User: The target is translation initiation factor 1A, or a domain of it: MSSKKELEKEEQKKQEEIRRAKLPRKENLELFGVVLQLFGGDQIKVSCEDGIERMCRIPGKIKKRVWIRERDIVIVRLWDFQPIKADIIWRYTGVQAEHLKKKGFLNKLPL

The starting binder is a nanobody: QVQLQESGGGLVQAGGSLRLSCAASGNIRYFNLMGWYRQAPGKEREFVAAIYRDGDAYYADSVKGRFTISRDNAKNTVYLQMNSLKPEDTAVYYCASGGRLYWGQGTQVTVSS

A model of the two together, with the target as the first chain:
Amino acid sequence: MSSKKELEKEEQKKQEEIRRAKLPRKENLELFGVVLQLFGGDQIKVSCEDGIERMCRIPGKIKKRVWIRERDIVIVRLWDFQPIKADIIWRYTGVQAEHLKKKGFLNKLPL
Amino acid sequence: QVQLQESGGGLVQAGGSLRLSCAASGNIRYFNLMGWYRQAPGKEREFVAAIYRDGDAYYADSVKGRFTISRDNAKNTVYLQMNSLKPEDTAVYYCASGGRLYWGQGTQVTVSS
């Protein structure tokens, strides 16, 4: 009973996490990306779904909330006047990333 | 280096159709995501549509259902079929590649009422 109840609670938590997974909005210059490498100074190299690797920064709001690691799936927002650069605006959890991959949203990334 | 050449703009009556073309040449690394933007006088350039090399397409809400983006990868050419045109679609239309790294010169589309 408690083991079955614990499994049901865990599955319910996964479903809530998946429901919260946001998608990039192309009209806002947002793309999926995969983190390739972290550099000093809050600089992160990201391989973006358009096939371009970009040096990205972590805005302070994101830096305070999450720890970003290699191979994390992210959303980046391209800079208006220098779109070879971008900001990381979202980091997916492992559960969210697996769901996105299963649904085919990450097919353009080199995973 | 990438070069983008738009064509197909012109004057059309409301309700009419136009087909824009964008021929791309240069470094094919920047052709994975290509798109169309437009700029009306006194306004900022706005997103219209984008298409990936595999054919996945995305549209601004204001043009969804009326405009269709497509591409011919063998020719590195992207098309925008514009149907049911409205006067508010009047703008200079720009082709872009590499996530807006490269732009064409623009082609004028004018929709008369």

Where do they meet?

Expert: The site spans the target's strand residues Leu31, Ile52, Arg54 and Leu78 and loop residues including Lys26, Glu27, Leu29, Glu49, Asp50, Pro83, Ile84 and Lys108. The nanobody's CDR1 lies against Asp50 and Ile52, CDR2 against Lys26, Glu49, Asp50 and Lys108, and CDR3 against Leu29, Pro83 and Ile84. Numbering is sequential along each chain and follows no antibody scheme.

All structures and effects on binding here are computational judgments from a modelled interface, not measurements.

User: Each trial mutates the nanobody and is compared with the parent, the best design so far. What does Gly99Phe do?

Expert: It scores far above the starting design and becomes the parent. Gly99, in CDR3, only grazes the target's Asp50, Arg54, Leu78 and Pro83. Phenylalanine packs against Lys26, Leu29, Leu31 and Leu78, probably filling a hydrophobic hollow that glycine leaves empty. The binder's Arg100 also reaches the target's Pro83.

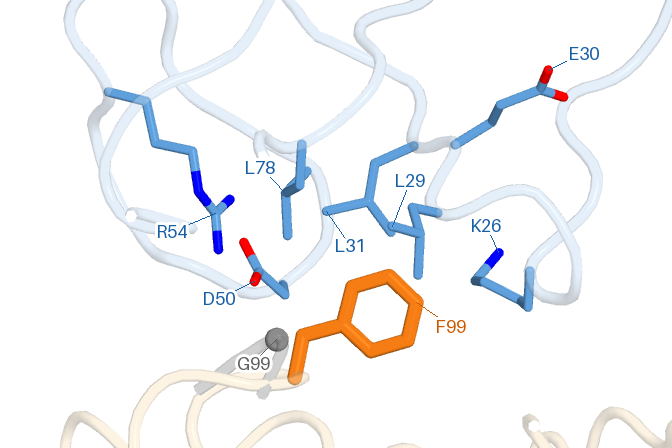
Gly99Phe near the target's Lys26, Leu29, Leu31 and Leu78, with the old side chain gray, the new one orange and target residues blue. Dashes in these pictures mark polar contacts in a single prediction; only those that persist from model to model count as bonds in the text.

User: And Arg100Gly, next door?

Expert: That is predicted to be damaging. Arginine rests on the target's Leu29 and Pro83, while glycine merely brushes Pro83. The binder's Leu101 picks up the target's Ile52, but that apparently cannot replace the lost packing.

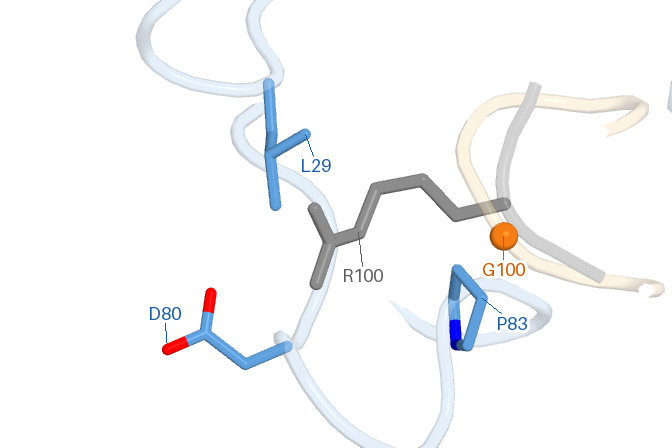
Arg100Gly with the target's Leu29, Asp80 and Pro83.

User: What about Asp56Asn in CDR2?

Expert: It scores far below the parent. Asp56 packs against the target's Lys108 and forms a salt bridge with it. Asparagine is similar in shape but neutral, so the charge probably matters. The mutant has no reliable modelled pose, leaving its contacts unknown.

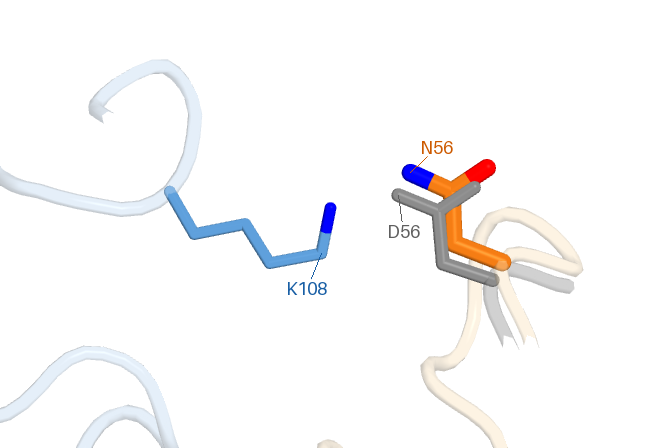
Asp56Asn with the target's Lys108.

User: How does Tyr58Trp fare?

Expert: It is predicted to be tolerated, with no clear gain, so the parent stays. Either ring lies against the target's Lys26. Elsewhere, the binder's Phe99 and Leu101 gain contacts while Phe47 and Tyr52 lose some, and Asn32 gives up its hydrogen bond to the backbone of the target's Asp50. These shifts may cancel out.

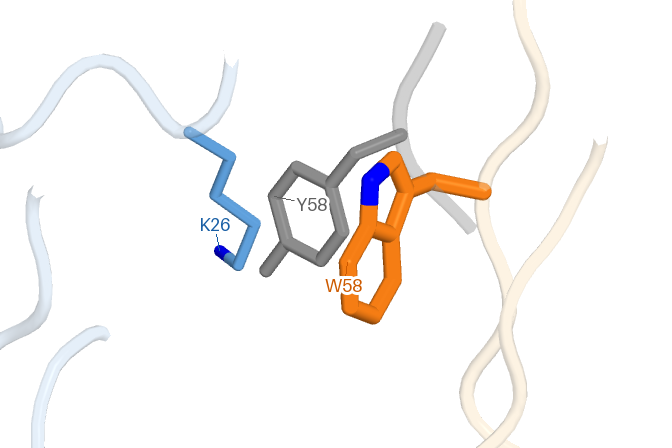
Tyr58Trp with the target's Lys26.

User: What happens with Phe99Ile?

Expert: The prediction is severely damaging. Isoleucine keeps the target's Leu31 and Leu78 but misses Lys26 and Leu29, and the binder's Tyr52 comes off the target's Asp50. Being hydrophobic seems insufficient here, where a flat ring spans the hollow better than a short, branched chain.

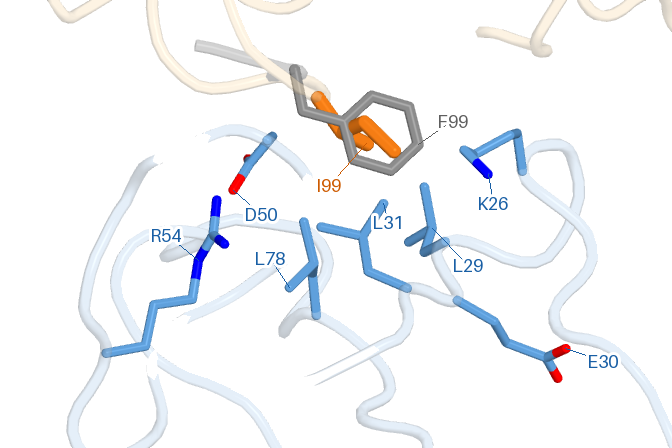
Phe99Ile with the target's Lys26, Leu29, Leu31 and Leu78.

User: And Leu33Tyr in CDR1?

Expert: It scores below the parent. Leucine packs on the target's Asp50, and tyrosine adds Lys26. However, the binder's Asn32 loses its hydrogen bond to Asp50, and Tyr52 loses its packing there. The larger ring may crowd its neighbours.

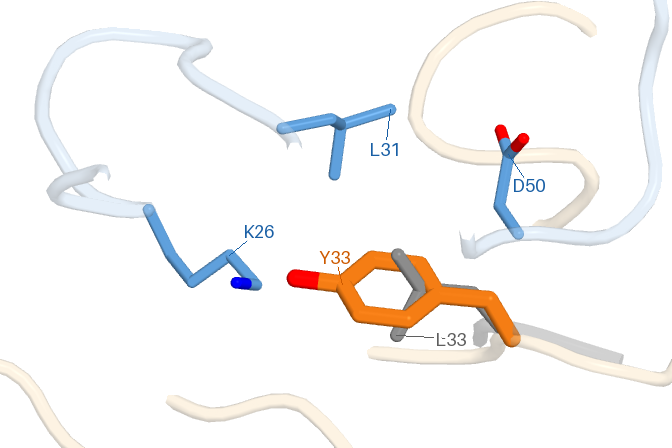
Leu33Tyr with the target's Lys26, Leu31 and Asp50.

User: What does Gly98Met do?

Expert: It is predicted to be damaging. This CDR3 glycine sits loosely by the target's Asp50, Ile52 and Arg54. Methionine packs on Ile52, but the binder's Arg100 leaves the target's Pro83 and Leu101 leaves Ile84. A side chain here seems to unsettle the rest of the loop.

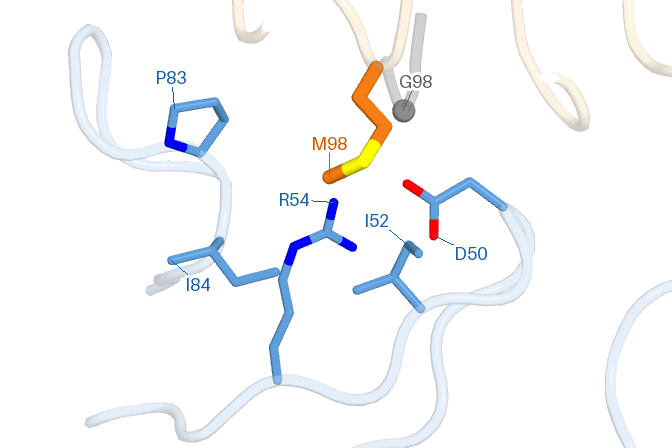
Gly98Met with the target's Asp50, Ile52, Arg54, Pro83 and Ile84.

User: What about Arg29Lys and Tyr52Phe together?

Expert: The pair scores far above the parent, and both are carried forward. In CDR1, Arg29 has no stable contact, and lysine only skims the target's Asp50. In CDR2, phenylalanine keeps tyrosine's packing on the target's Lys26, Glu49, Asp50 and Lys108 but drops the hydrogen bond to Glu49. A partly buried hydroxyl may cost more than its bond returns, though neither mutation can be credited alone.

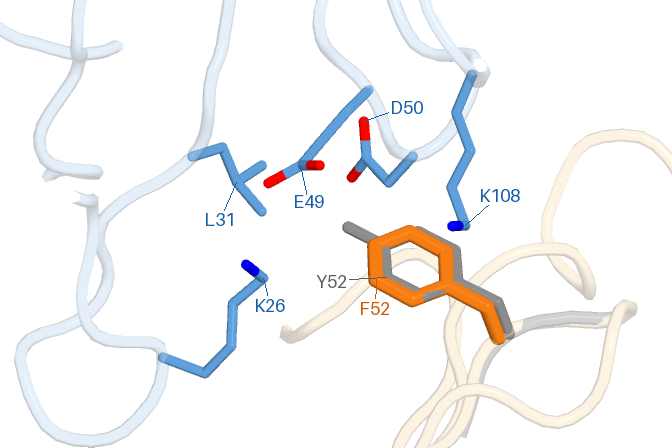
Tyr52Phe with the target's Lys26, Glu49, Asp50 and Lys108.

User: And Asp54Ala with Tyr58Val?

Expert: Together they are predicted to be damaging. Alanine removes the salt bridge from the binder's Asp54 to the target's Lys108, and the binder's Asp56 stops packing on that lysine. Valine still touches the target's Lys26, with less surface to offer than tyrosine. Either CDR2 mutation could be responsible.

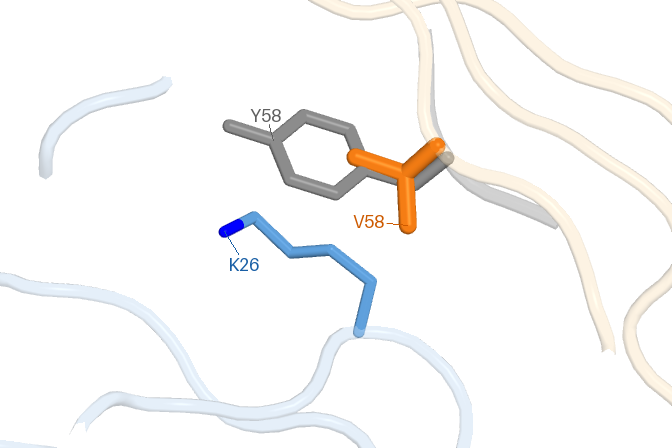
Tyr58Val with the target's Lys26.

User: How do Phe52Tyr and Tyr59His fare?

Expert: This combination scores below the parent. Tyrosine at 52 regains the hydrogen bond to the target's Glu49 but loses packing on Asp50. Position 59 only grazes the target's Glu27 with either residue. That fits a preference for phenylalanine at 52, although the histidine could contribute.

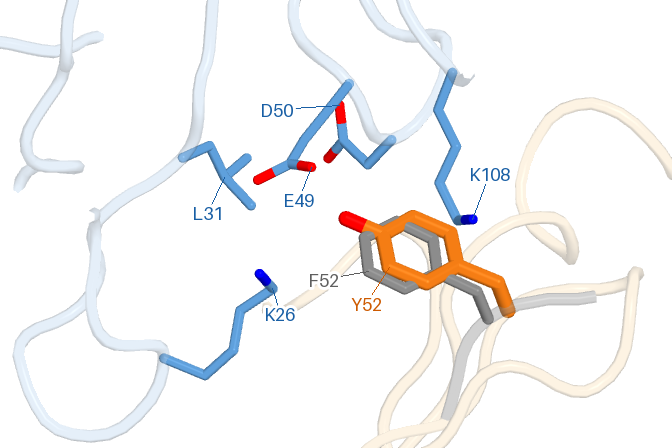
Phe52Tyr with the target's Lys26, Glu49, Asp50 and Lys108.

User: What about Phe99Arg?

Expert: It falls far below the parent. The ring that packs on the target's Lys26, Leu29, Leu31 and Leu78 is gone, and no trustworthy pose emerges. A positive charge presumably fits poorly among leucines and beside a lysine.

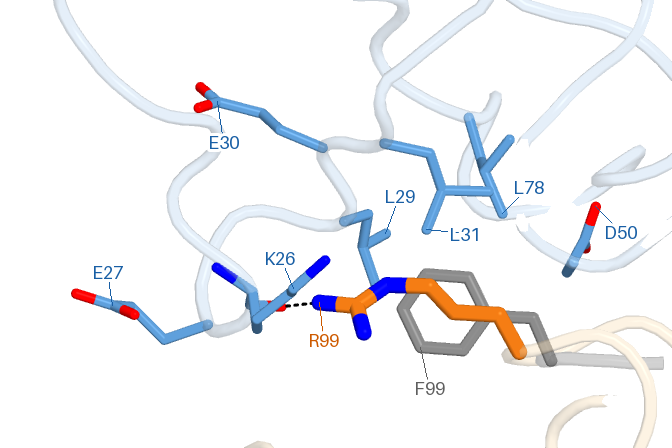
Phe99Arg with the target's Lys26, Leu29, Leu31 and Leu78.

User: And Gly98Asp?

Expert: That is predicted to be severely damaging. Aspartate packs on the target's Ile52 but brings a negative charge close to its Asp50, where glycine has none. The binder's Lys29 gains a contact, while Phe47, Asp56 and Leu101 lose theirs with the target's Lys26, Lys108 and Ile84, respectively. Repulsion probably adds to the cost of a side chain here.

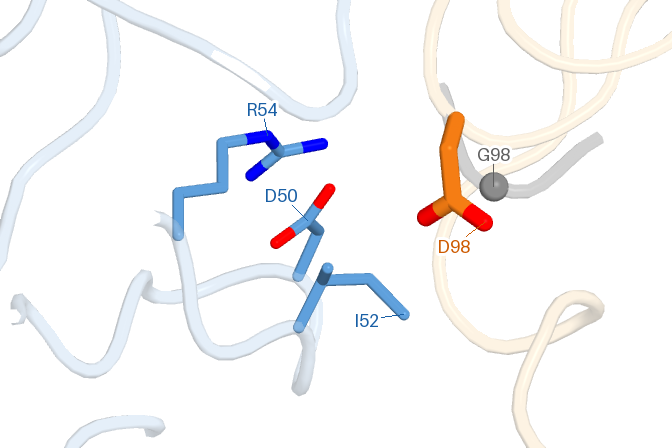
Gly98Asp with the target's Asp50, Ile52 and Arg54.

User: What does Leu101Met do?

Expert: It scores level with the parent and is not kept. Leucine, in CDR3, touches the target's Ile52, Pro83 and Ile84. Methionine retains Pro83 and Ile84, suggesting that another nonpolar chain of similar size can serve.

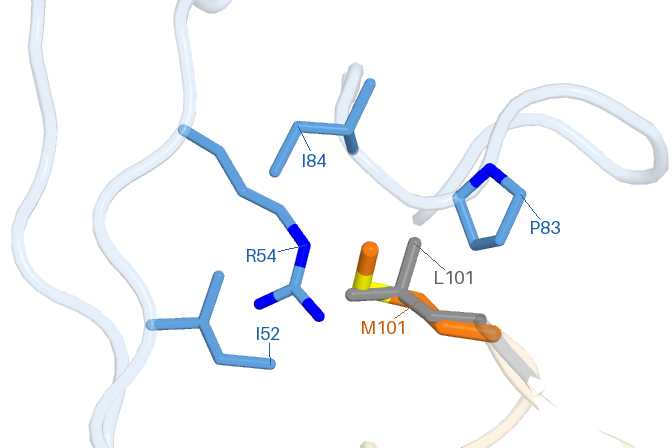
Leu101Met with the target's Ile52, Pro83 and Ile84.

User: What happens with Phe99Gly?

Expert: The reversion is predicted to be damaging. Packing on the target's Lys26, Leu29, Leu31 and Leu78 gives way to glancing contacts. The binder's Phe47 comes off the target's Lys26 and Arg100 off Pro83, so the ring may help seat other residues too. An unfavorable approach of the binder's Asp61 to the target's Glu27 disappears, apparently without compensating.

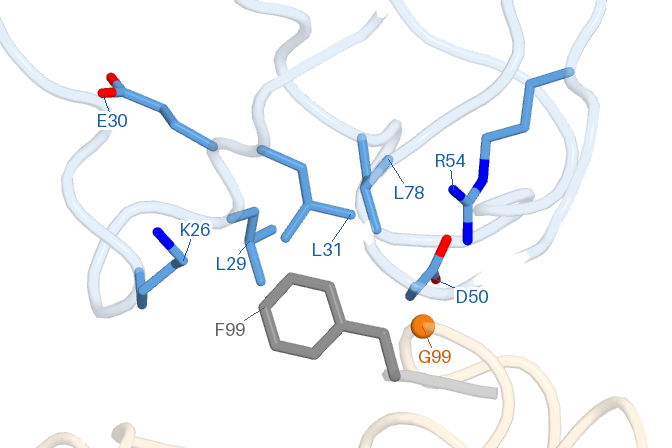
Phe99Gly with the target's Lys26, Leu29, Leu31 and Leu78.

User: How does Leu33Tyr fare in the current parent?

Expert: Here it scores far below the parent. Tyrosine packs only on the target's Asp50, as leucine does, while the binder's framework Phe47 loses the target's Lys26 and Asp61 moves away from Glu27. Leucine is favored in both backgrounds, though the contacts do not explain the size of this drop.

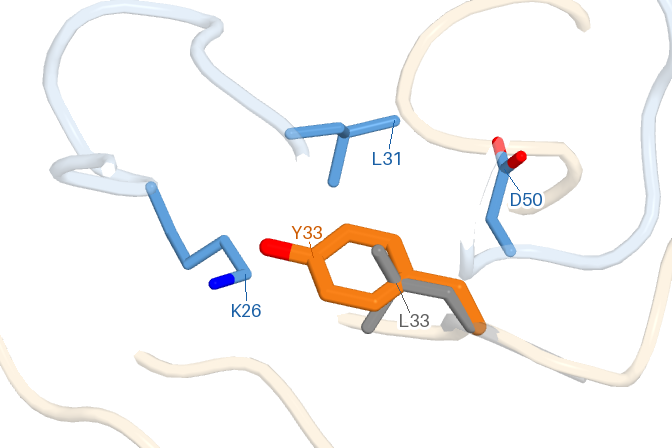
Leu33Tyr with the target's Lys26, Leu31 and Asp50.

User: And Asn32Met with Leu101Ile?

Expert: The pair is predicted to be tolerated, and the parent stands. Methionine at 32 still packs on the target's Asp50 but cannot make asparagine's hydrogen bond to its backbone. Isoleucine at 101 keeps the target's Ile52 and Pro83 and loses Ile84. Neither lost contact looks essential.

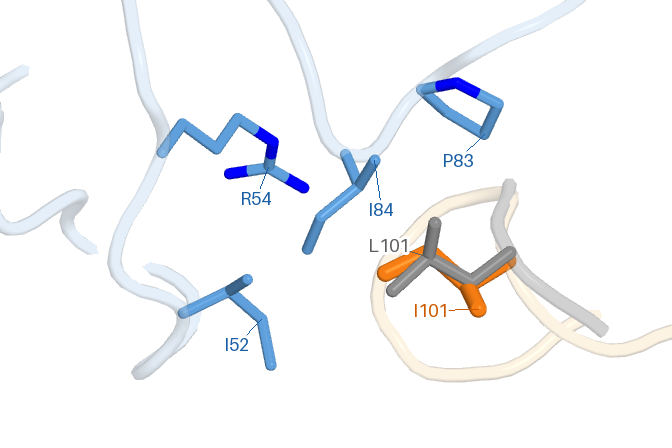
Leu101Ile with the target's Ile52, Pro83 and Ile84.

User: What about Leu101Ile alone?

Expert: It scores about even with the parent and is not carried forward. Isoleucine now holds only the target's Pro83, giving up Ile52 and Ile84. Meanwhile, the binder's Ala60 packs on the target's Glu27 and Asp61 forms a backbone hydrogen bond with it, perhaps offsetting the loss.

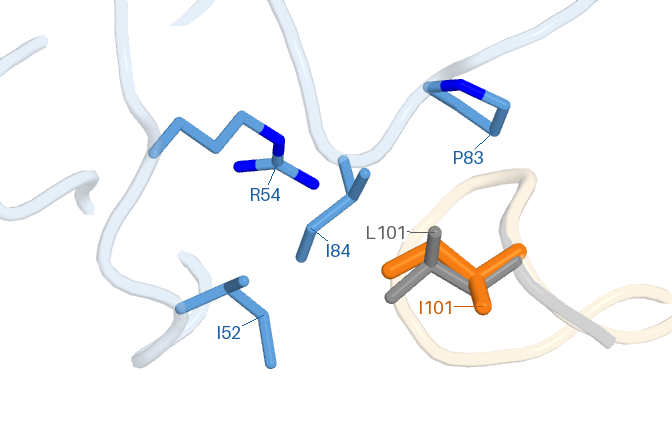
Leu101Ile with the target's Ile52, Pro83 and Ile84.

User: What does Arg100Val do?

Expert: It is predicted to be advantageous and joins the parent. Valine packs on the target's Leu29 and Pro83, just as arginine does, so the contacts alone do not explain the gain. A compact, uncharged side chain may cover this nonpolar patch with less loss of flexibility.

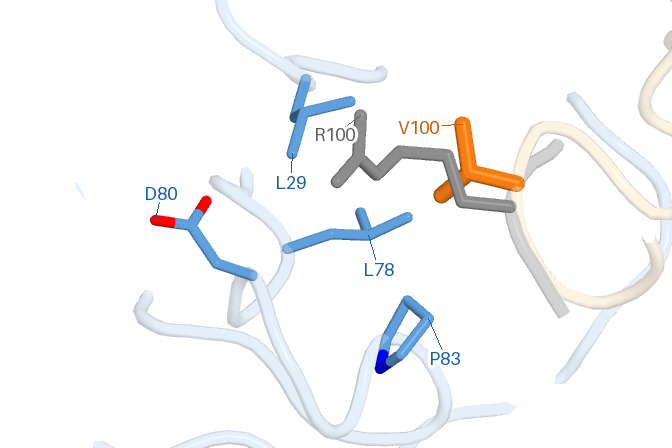
Arg100Val with the target's Leu29, Leu78, Asp80 and Pro83.

User: And Val100Leu?

Expert: It scores far below the parent. Leucine keeps the target's Leu29 but loses Pro83. Since the longer arginine reaches both, shape seems to matter more than length: leucine branches farther from the backbone than valine and may sit awkwardly.

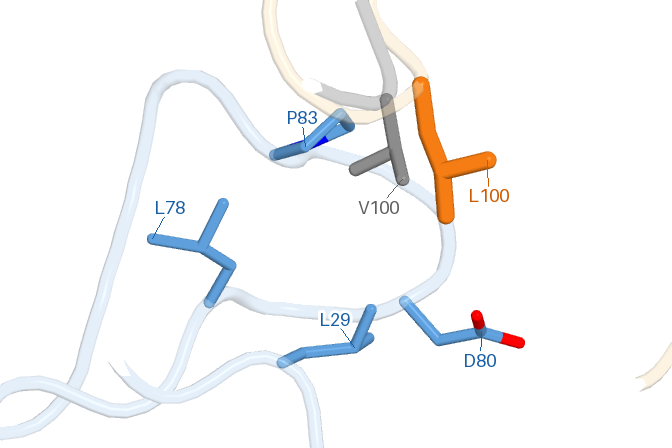
Val100Leu with the target's Leu29, Leu78, Asp80 and Pro83.

User: Which design is best overall?

Expert: The one carrying Arg29Lys, Tyr52Phe, Gly99Phe and Arg100Val. It scores far above the start and has a confidently predicted interface.

Its sequence is: QVQLQESGGGLVQAGGSLRLSCAASGNIKYFNLMGWYRQAPGKEREFVAAIFRDGDAYYADSVKGRFTISRDNAKNTVYLQMNSLKPEDTAVYYCASGFVLYWGQGTQVTVSS

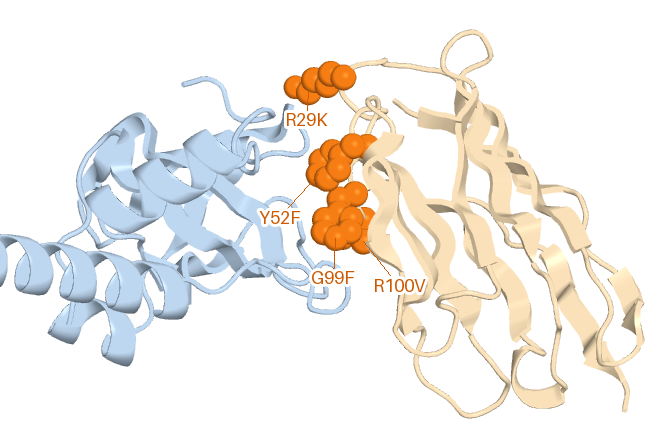
The whole final complex, with the target pale blue, the binder pale orange and side chains that differ from the start as orange spheres.

User: So what does this target want from a binder?

Expert: The predictions favor well-shaped nonpolar packing from CDR3: phenylalanine at 99 against the target's Lys26, Leu29, Leu31 and Leu78, and valine at 100 across Leu29 and Pro83. Position 101 accepts leucine, methionine or isoleucine against the target's Pro83.

In CDR2, they favor aspartate at 56, and probably at 54, paired with the target's Lys108. Tyrosine or tryptophan at 58 suits the target's Lys26. Phenylalanine at 52 is favored together with lysine at 29, though their separate effects are unresolved.

Near the target's Asp50, they favor keeping leucine at 33 and glycine at 98. They argue against tyrosine at 33, neutralizing 56, bulk or negative charge at 98, isoleucine, arginine or glycine at 99, and glycine or leucine at 100.